Q: The target is a polymerase beta nucleotidyltransferase domain-containing protein, and the site mixes charged side chains with hydrophobic ones. How does a nanobody cover the oily parts without stripping water from charges it cannot pair?

The target sequence is: MAARKDKQLVYKKIKDYLQNLKRNNIAVWRLYLYGSYAKDTYNSESDIDLAVFLDRDDIDGFDEDVQLRKLRWNIDLRIEPHTFARSDFDETDPYIKEIIETGERIFDKSLSAE

The starting nanobody is: EVQLVESGGGVVQPGGSLRLSCAASGFTISEYPMYWYRQAAGIERELIASIITSGTAYYADSVKGRFTISRDNSENTMYLQMNSLRAEDTGLYYCVKFTIDIDADDTEDSYGHWGQGTLVTVSS

Predicted structure:
Amino acid sequence: MAARKDKQLVYKKIKDYLQNLKRNNIAVWRLYLYGSYAKDTYNSESDIDLAVFLDRDDIDGFDEDVQLRKLRWNIDLRIEPHTFARSDFDETDPYIKEIIETGERIFDKSLSAE
Amino acid sequence: EVQLVESGGGVVQPGGSLRLSCAASGFTISEYPMYWYRQAAGIERELIASIITSGTAYYADSVKGRFTISRDNSENTMYLQMNSLRAEDTGLYYCVKFTIDIDADDTEDSYGHWGQGTLVTVSS
């Protein structure tokens, strides 16, 4: 019971975060919710782990992580974004494979209404 | 267009079994985690089971050991096998695929594609 209500609130927080990224000209290709929220092992203190695949390939990684962490401040400080290039979406990388196989693809640009 | 159609609900005695089906169209079911929720009259929807892309299943404590989620990727269909049914399992059962549309209005439906539901009644 409590888990359903909390997870719906988390989806709202992720949507607000994605809107904030869009307002700041950060184009997201796919976003995965992973970690405890994706595995249904979360509690009220759990981080909201997001794998953010940007819609471009030319990223430094560090600069983007700093930028994305700054944009959570007025949304939810539990958000833990991890930033990837579109070309990093590669199941041969064990870290990416784990995210894809156990995470929730909560946002996909190809499925959005345009 | 994403569509989800549940079927297989009905009236059963306590201790009985049912198998629910969720036929999906407009997307490949194996590429997304899929969920079963249920809703008893007058209460909020309850997450009861999920199957993630790898095929690993998760269950609410209230159904663990009695329900089994599975999928048939060739039929693009998810299943919920319900055994040892109890009166408290009575409710409307939904399958759902969650996704966020950042341009949609903020409603419960803006976070997922839900079927119409299939009714399970466990008479006591």

A: That takes a match in both shape and chemistry. Every structure and binding outcome here is predicted rather than measured. Each design is compared with the working design, the best so far, and numbering runs sequentially along each chain, without an antibody scheme.

Q: What would you anticipate from Y111R, in the binder's CDR3?

A: A predicted decline. An aromatic ring gives way to a positive charge, but neither this design nor the start docks reliably, so contacts offer no explanation.

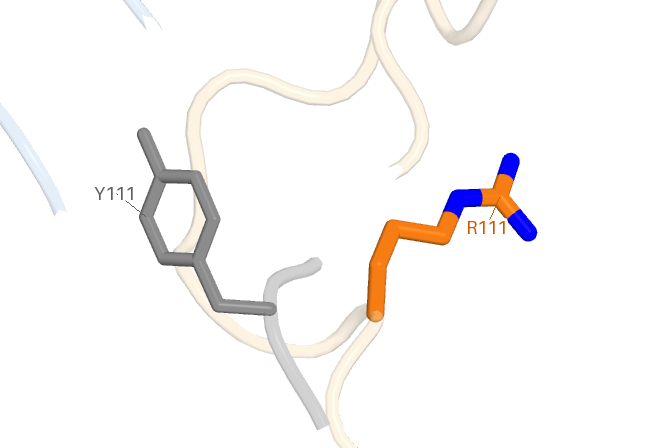
Y111R, with the old binder laid onto the new pose, the old side chain gray and the new orange; target residues, blue in other close-ups, are too distant to draw. Here and below, any dashes link polar atoms that lie close in one sampled model; the description keeps to bonds found in a majority of the models.

Q: True or false: Y32E+K97M, in CDR1 and CDR3, would outperform the start.

A: False, it is predicted to underperform. Both mutations make the binder more negative, but its placement remains uncertain.

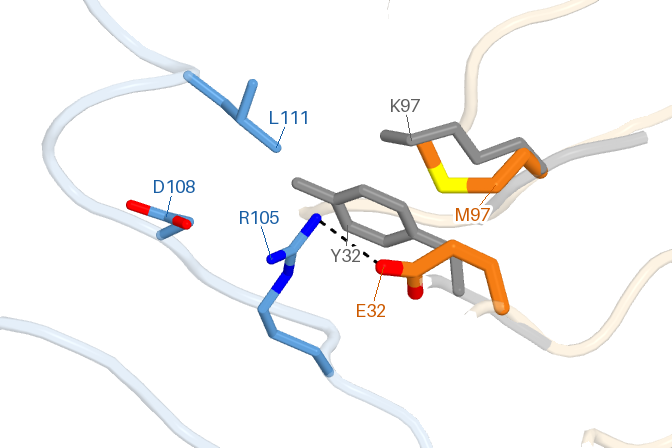
Y32E+K97M with target residues R105, D108 and L111.

Q: Does Y32A+I100L leave binding intact?

A: No, modelled binding is impaired. CDR1 loses a ring and a CDR3 side chain changes its branching, with no dependable structure to show which matters.

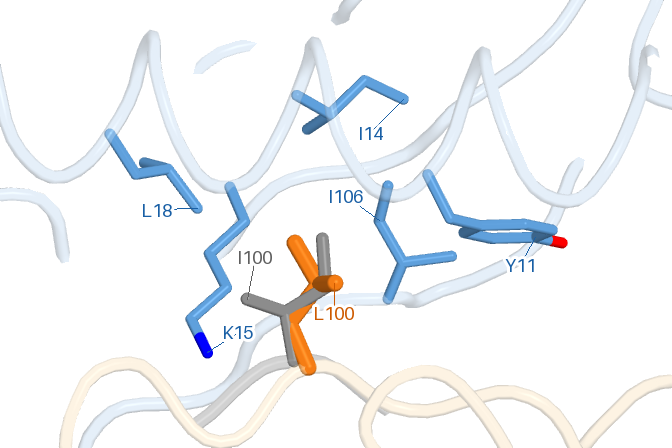
I100L with target residues Y11, I14, K15, L18 and I106.

Q: Would T53W, in CDR2, lose grip on the target?

A: Yes, the grip is expected to loosen. Tryptophan offers much more surface, yet the binder still finds no convincing position.

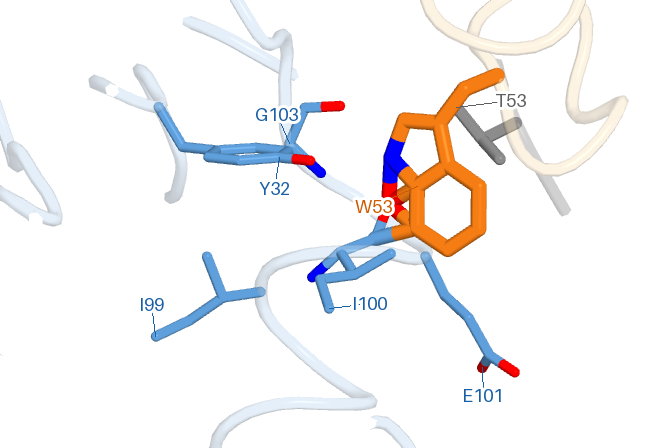
T53W with target residues Y32, I99, I100, E101 and G103.

Q: What's the outcome of Y32R+S110N?

A: A reduction in predicted binding. CDR1 gains a charge and CDR3 an amide, but the complex is too uncertain to assign a cause.

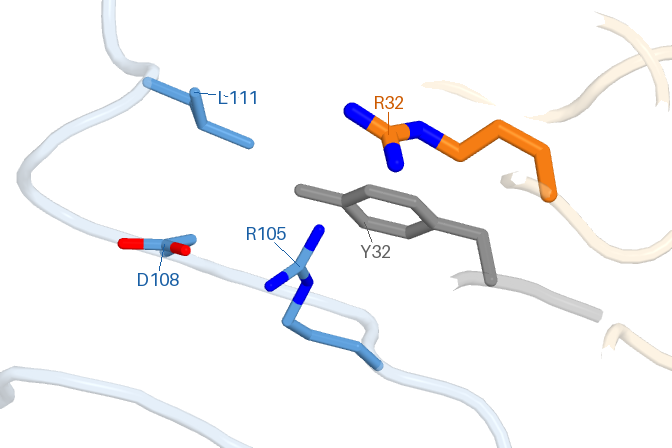
Y32R with target residues R105, D108 and L111.

Q: Does T99L, in CDR3, sacrifice binding strength?

A: No, predicted strength improves greatly, and this becomes the working design. The binder now docks confidently, with L99 against target I106, F107 and L111. Threonine is short and branches next to the backbone, so leucine's longer reach plausibly lets the loop settle onto this patch.

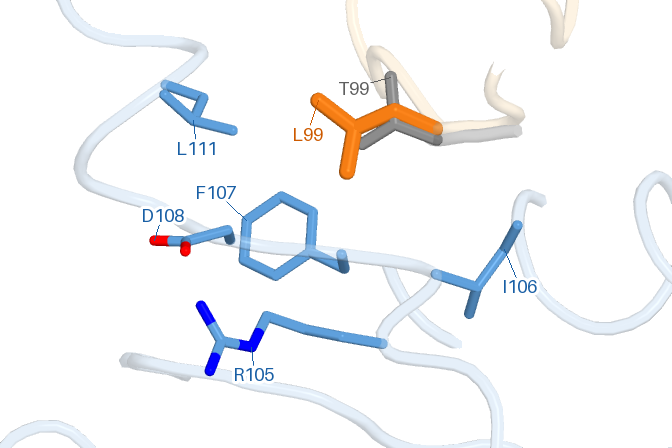
T99L with target residues R105, I106, F107, D108 and L111.

Q: What would you expect from T53P+A104S?

A: Essentially no predicted change, so neither is kept. In CDR2, proline rests against target E101 as threonine does. In CDR3, serine retains the backbone hydrogen bond to target K15 and adds another through its side chain, with no evident benefit to the pair.

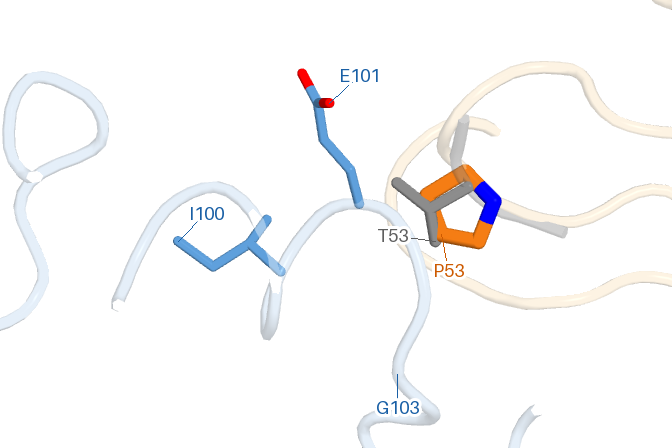
T53P with target residues I100, E101 and G103.

Q: True or false: F98R+L99T would beat the working design.

A: False, it is predicted to fall far behind. In the working design, F98 lies against target Y11 and L99 covers the hydrophobic patch; with both replaced, reliable docking disappears. Undoing T99L could account for that alone, so arginine's share is unknown.

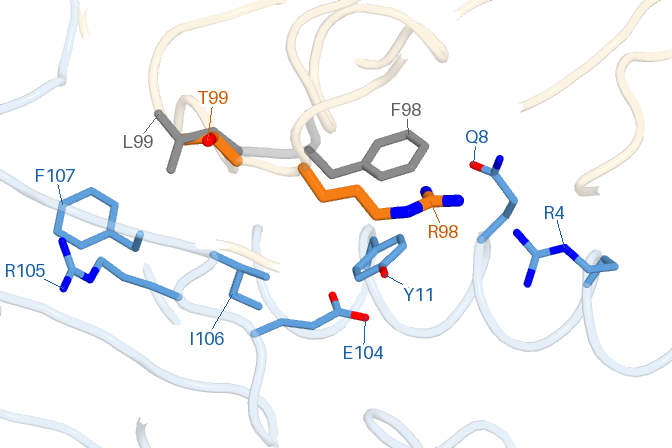
F98R+L99T with target residues R4, Q8, Y11, E104, R105, I106 and F107.

Q: Does F98I, on its own, leave binding intact?

A: No, computed binding suffers badly. Isoleucine still meets target Y11 and also reaches I106, while binder Y35 and T53 gain hydrogen bonds. However, binder E31 loses its salt bridge to target R105, and binder I100 loses contact with Y11. A branched side chain may seat CDR3 differently from a flat ring.

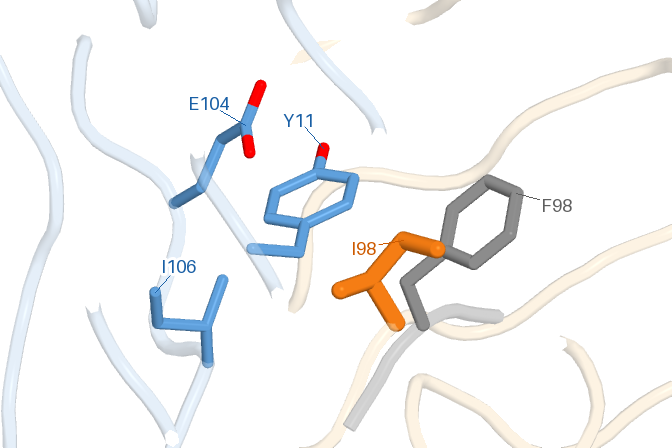
F98I with target residues Y11, E104 and I106.

Q: Would D103Q, in CDR3, loosen the grip?

A: Yes, the modelled grip weakens. D103 forms a salt bridge with target K22, whereas neutral glutamine only grazes K22 and A113. Binder Y35, L47 and I102 gain contacts elsewhere, but these apparently cannot replace the charge pair.

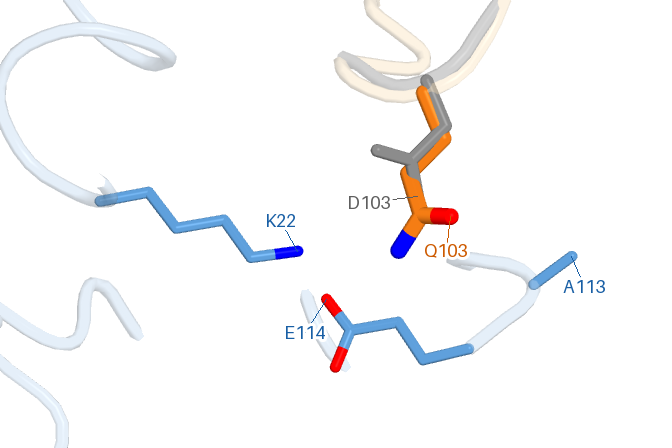
D103Q with target residues K22, A113 and E114.

Q: What does F98M do to binding?

A: It brings a large predicted reduction. The ring against target Y11 is gone, and the binder can no longer be placed with confidence. Methionine is hydrophobic but flexible, which suggests that oiliness alone is insufficient here.

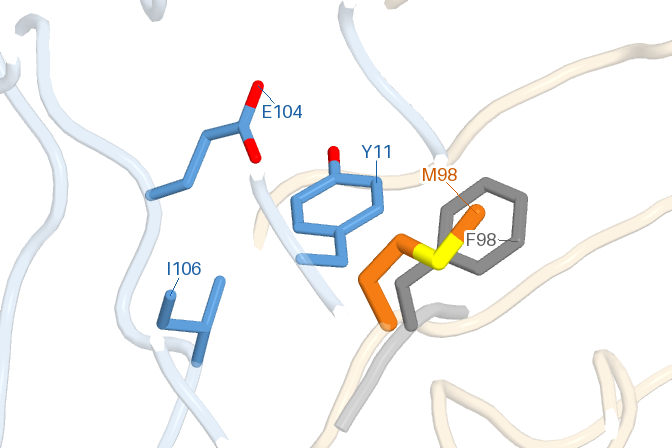
F98M with target residues Y11, E104 and I106.

Q: Does I52T+F98I cost binding strength?

A: Yes, a great deal in the predictions. In CDR2, I52 brushes target E101 and T102, while threonine makes no lasting contact. I98 again meets target Y11 and I106, and despite gains elsewhere, binder T53 and I100 lose their packing against E101 and Y11 respectively. F98I alone causes a large drop, so I52T need not be responsible.

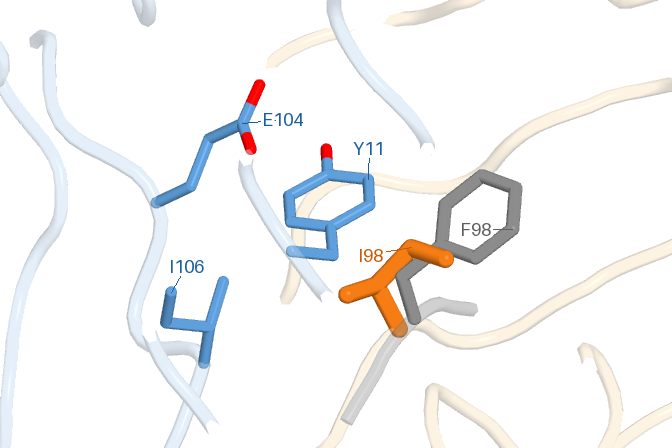
F98I, from I52T+F98I, with target residues Y11, E104 and I106.

Q: What would you anticipate from A104H?

A: A steep predicted decline. A104 hydrogen-bonds to target K15 through its backbone, and with histidine there is no trustworthy docking. Since serine is tolerated in T53P+A104S, this part of the loop may only accommodate small side chains.

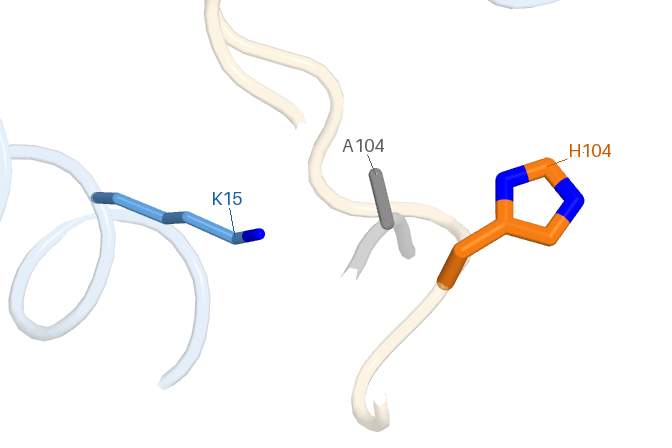
A104H with target residue K15.

Q: True or false: K97L+D105Q, both in CDR3, would outperform the working design.

A: True, it is predicted to bind better, and both mutations are carried forward. The contacts don't explain why. Position 97 gives up a faint touch on target L111, position 105 skims target K15 either way, and binder I100 loses its packing against Y11. Neither mutation can be credited separately.

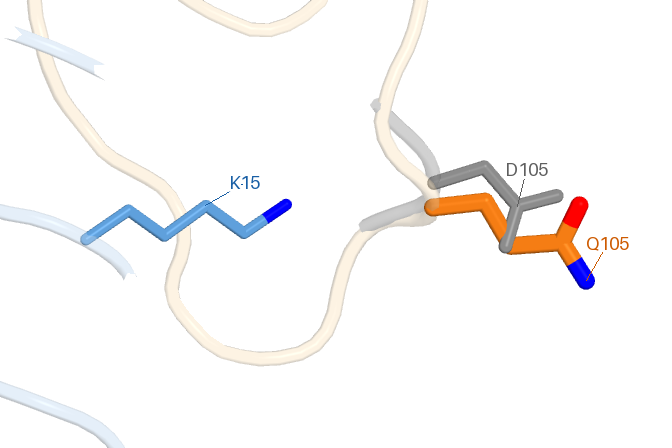
D105Q with target residue K15.

Q: Does P33K, in CDR1, leave binding intact?

A: Yes, and predicted binding improves, so it joins the working design. Lysine keeps proline's contact with target E104, and nearby binder Y35 now packs against E104 and hydrogen-bonds to it. That closer fit around the glutamate may outweigh having lysine near the target's equally positive K7.

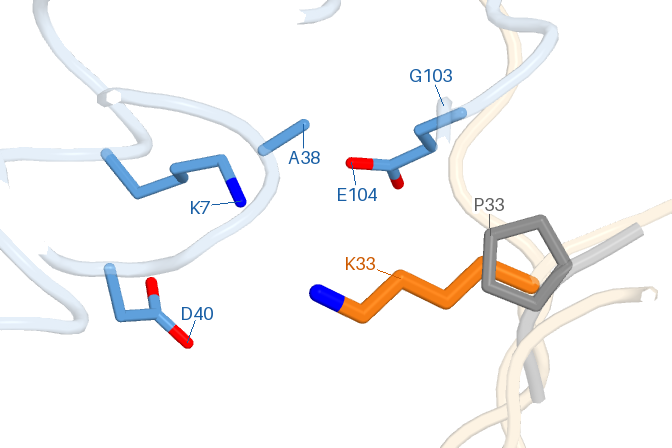
P33K with target residues K7, A38, D40, G103 and E104.

Q: Would F98Y lose grip on the target?

A: No, the expected grip stays about the same, and F98 is retained. Tyrosine preserves the packing against target Y11 and adds a hydrogen bond to Q8. Set beside isoleucine and methionine, this points to the aromatic ring as the feature that matters.

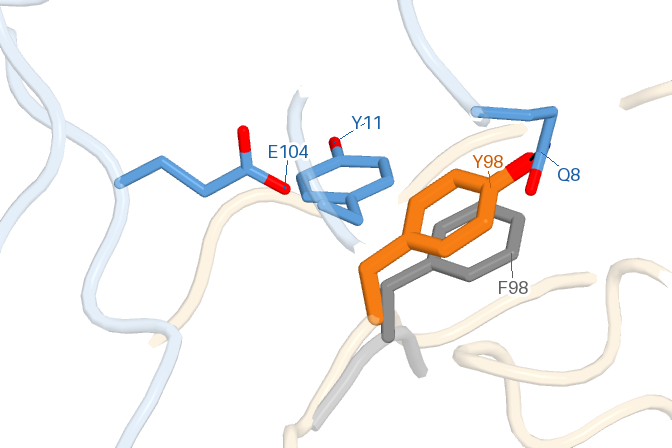
F98Y with target residues Q8, Y11 and E104.

Q: What's the outcome of T53Y+Q105D?

A: Weaker predicted binding. Tyrosine keeps the contact with target E101, adds one with target I100 and hydrogen-bonds to E91. Position 105 still only skims target K15, while binder D106 loses its packing against K12. Reversing D105Q may contribute, but the two effects cannot be separated.

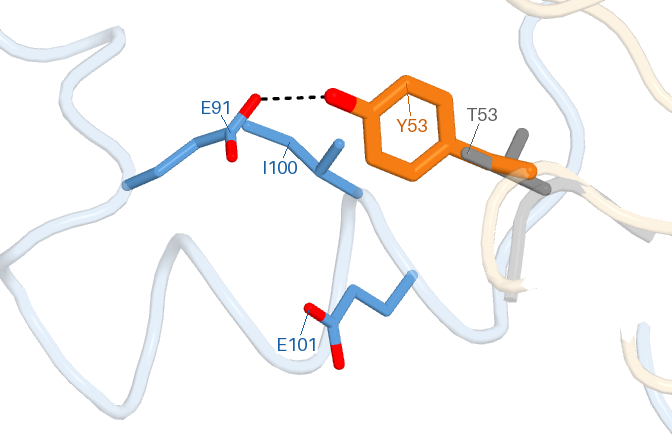
T53Y with target residues E91, I100 and E101.

Q: Does L99Q sacrifice binding strength?

A: No, computed strength is about level, and L99 stays. Glutamine loses target F107 but still lies against I106 and L111, and it hydrogen-bonds to the backbone of R105 and D108. Binder V2 also gains contact with L111. Reach may therefore matter more than strict hydrophobicity, provided a polar tip finds partners.

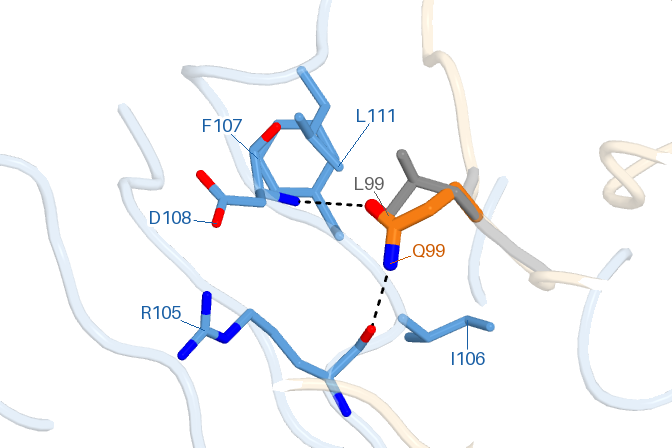
L99Q with target residues R105, I106, F107, D108 and L111.

Q: Which design comes out best overall?

A: P33K+K97L+T99L+D105Q, which has a confidently modelled interface and is predicted to bind far better than the start.

Its sequence is: EVQLVESGGGVVQPGGSLRLSCAASGFTISEYKMYWYRQAAGIERELIASIITSGTAYYADSVKGRFTISRDNSENTMYLQMNSLRAEDTGLYYCVLFLIDIDAQDTEDSYGHWGQGTLVTVSS

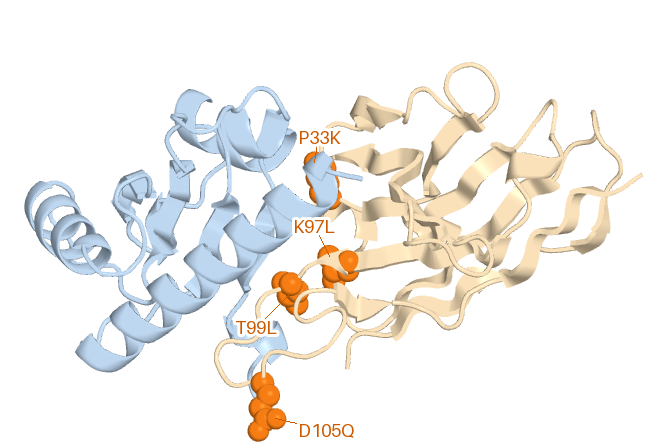
The whole final complex, with the target pale blue, the binder pale orange and the side chains of P33K+K97L+T99L+D105Q as orange spheres.

Q: What does this target want from a binder?

A: The predictions favor a CDR3 that covers its hydrophobic residues. That means an aromatic ring at 98 against target Y11, and a side chain at 99, leucine or glutamine, long enough to reach target I106 and L111. Binder I100 and I102 extend the packing to target L18, and I100 pairs its backbone with that of target I106.

Around this core, the favored design meets the target's positive charges with acids: binder D103 with K22, D106 with K12 and K15, and E31 with R105. Of these, only D103 is probed by a mutation. The predictions also favor lysine at 33, which joins Y35 against target E104, and a small residue at 104.

They argue against threonine at 99, a nonaromatic residue at 98, bulk at 104 and removing the charge at 103. Extra hydrogen bonds alone are a poor guide, since several designs gain them while their predicted binding stays level or falls.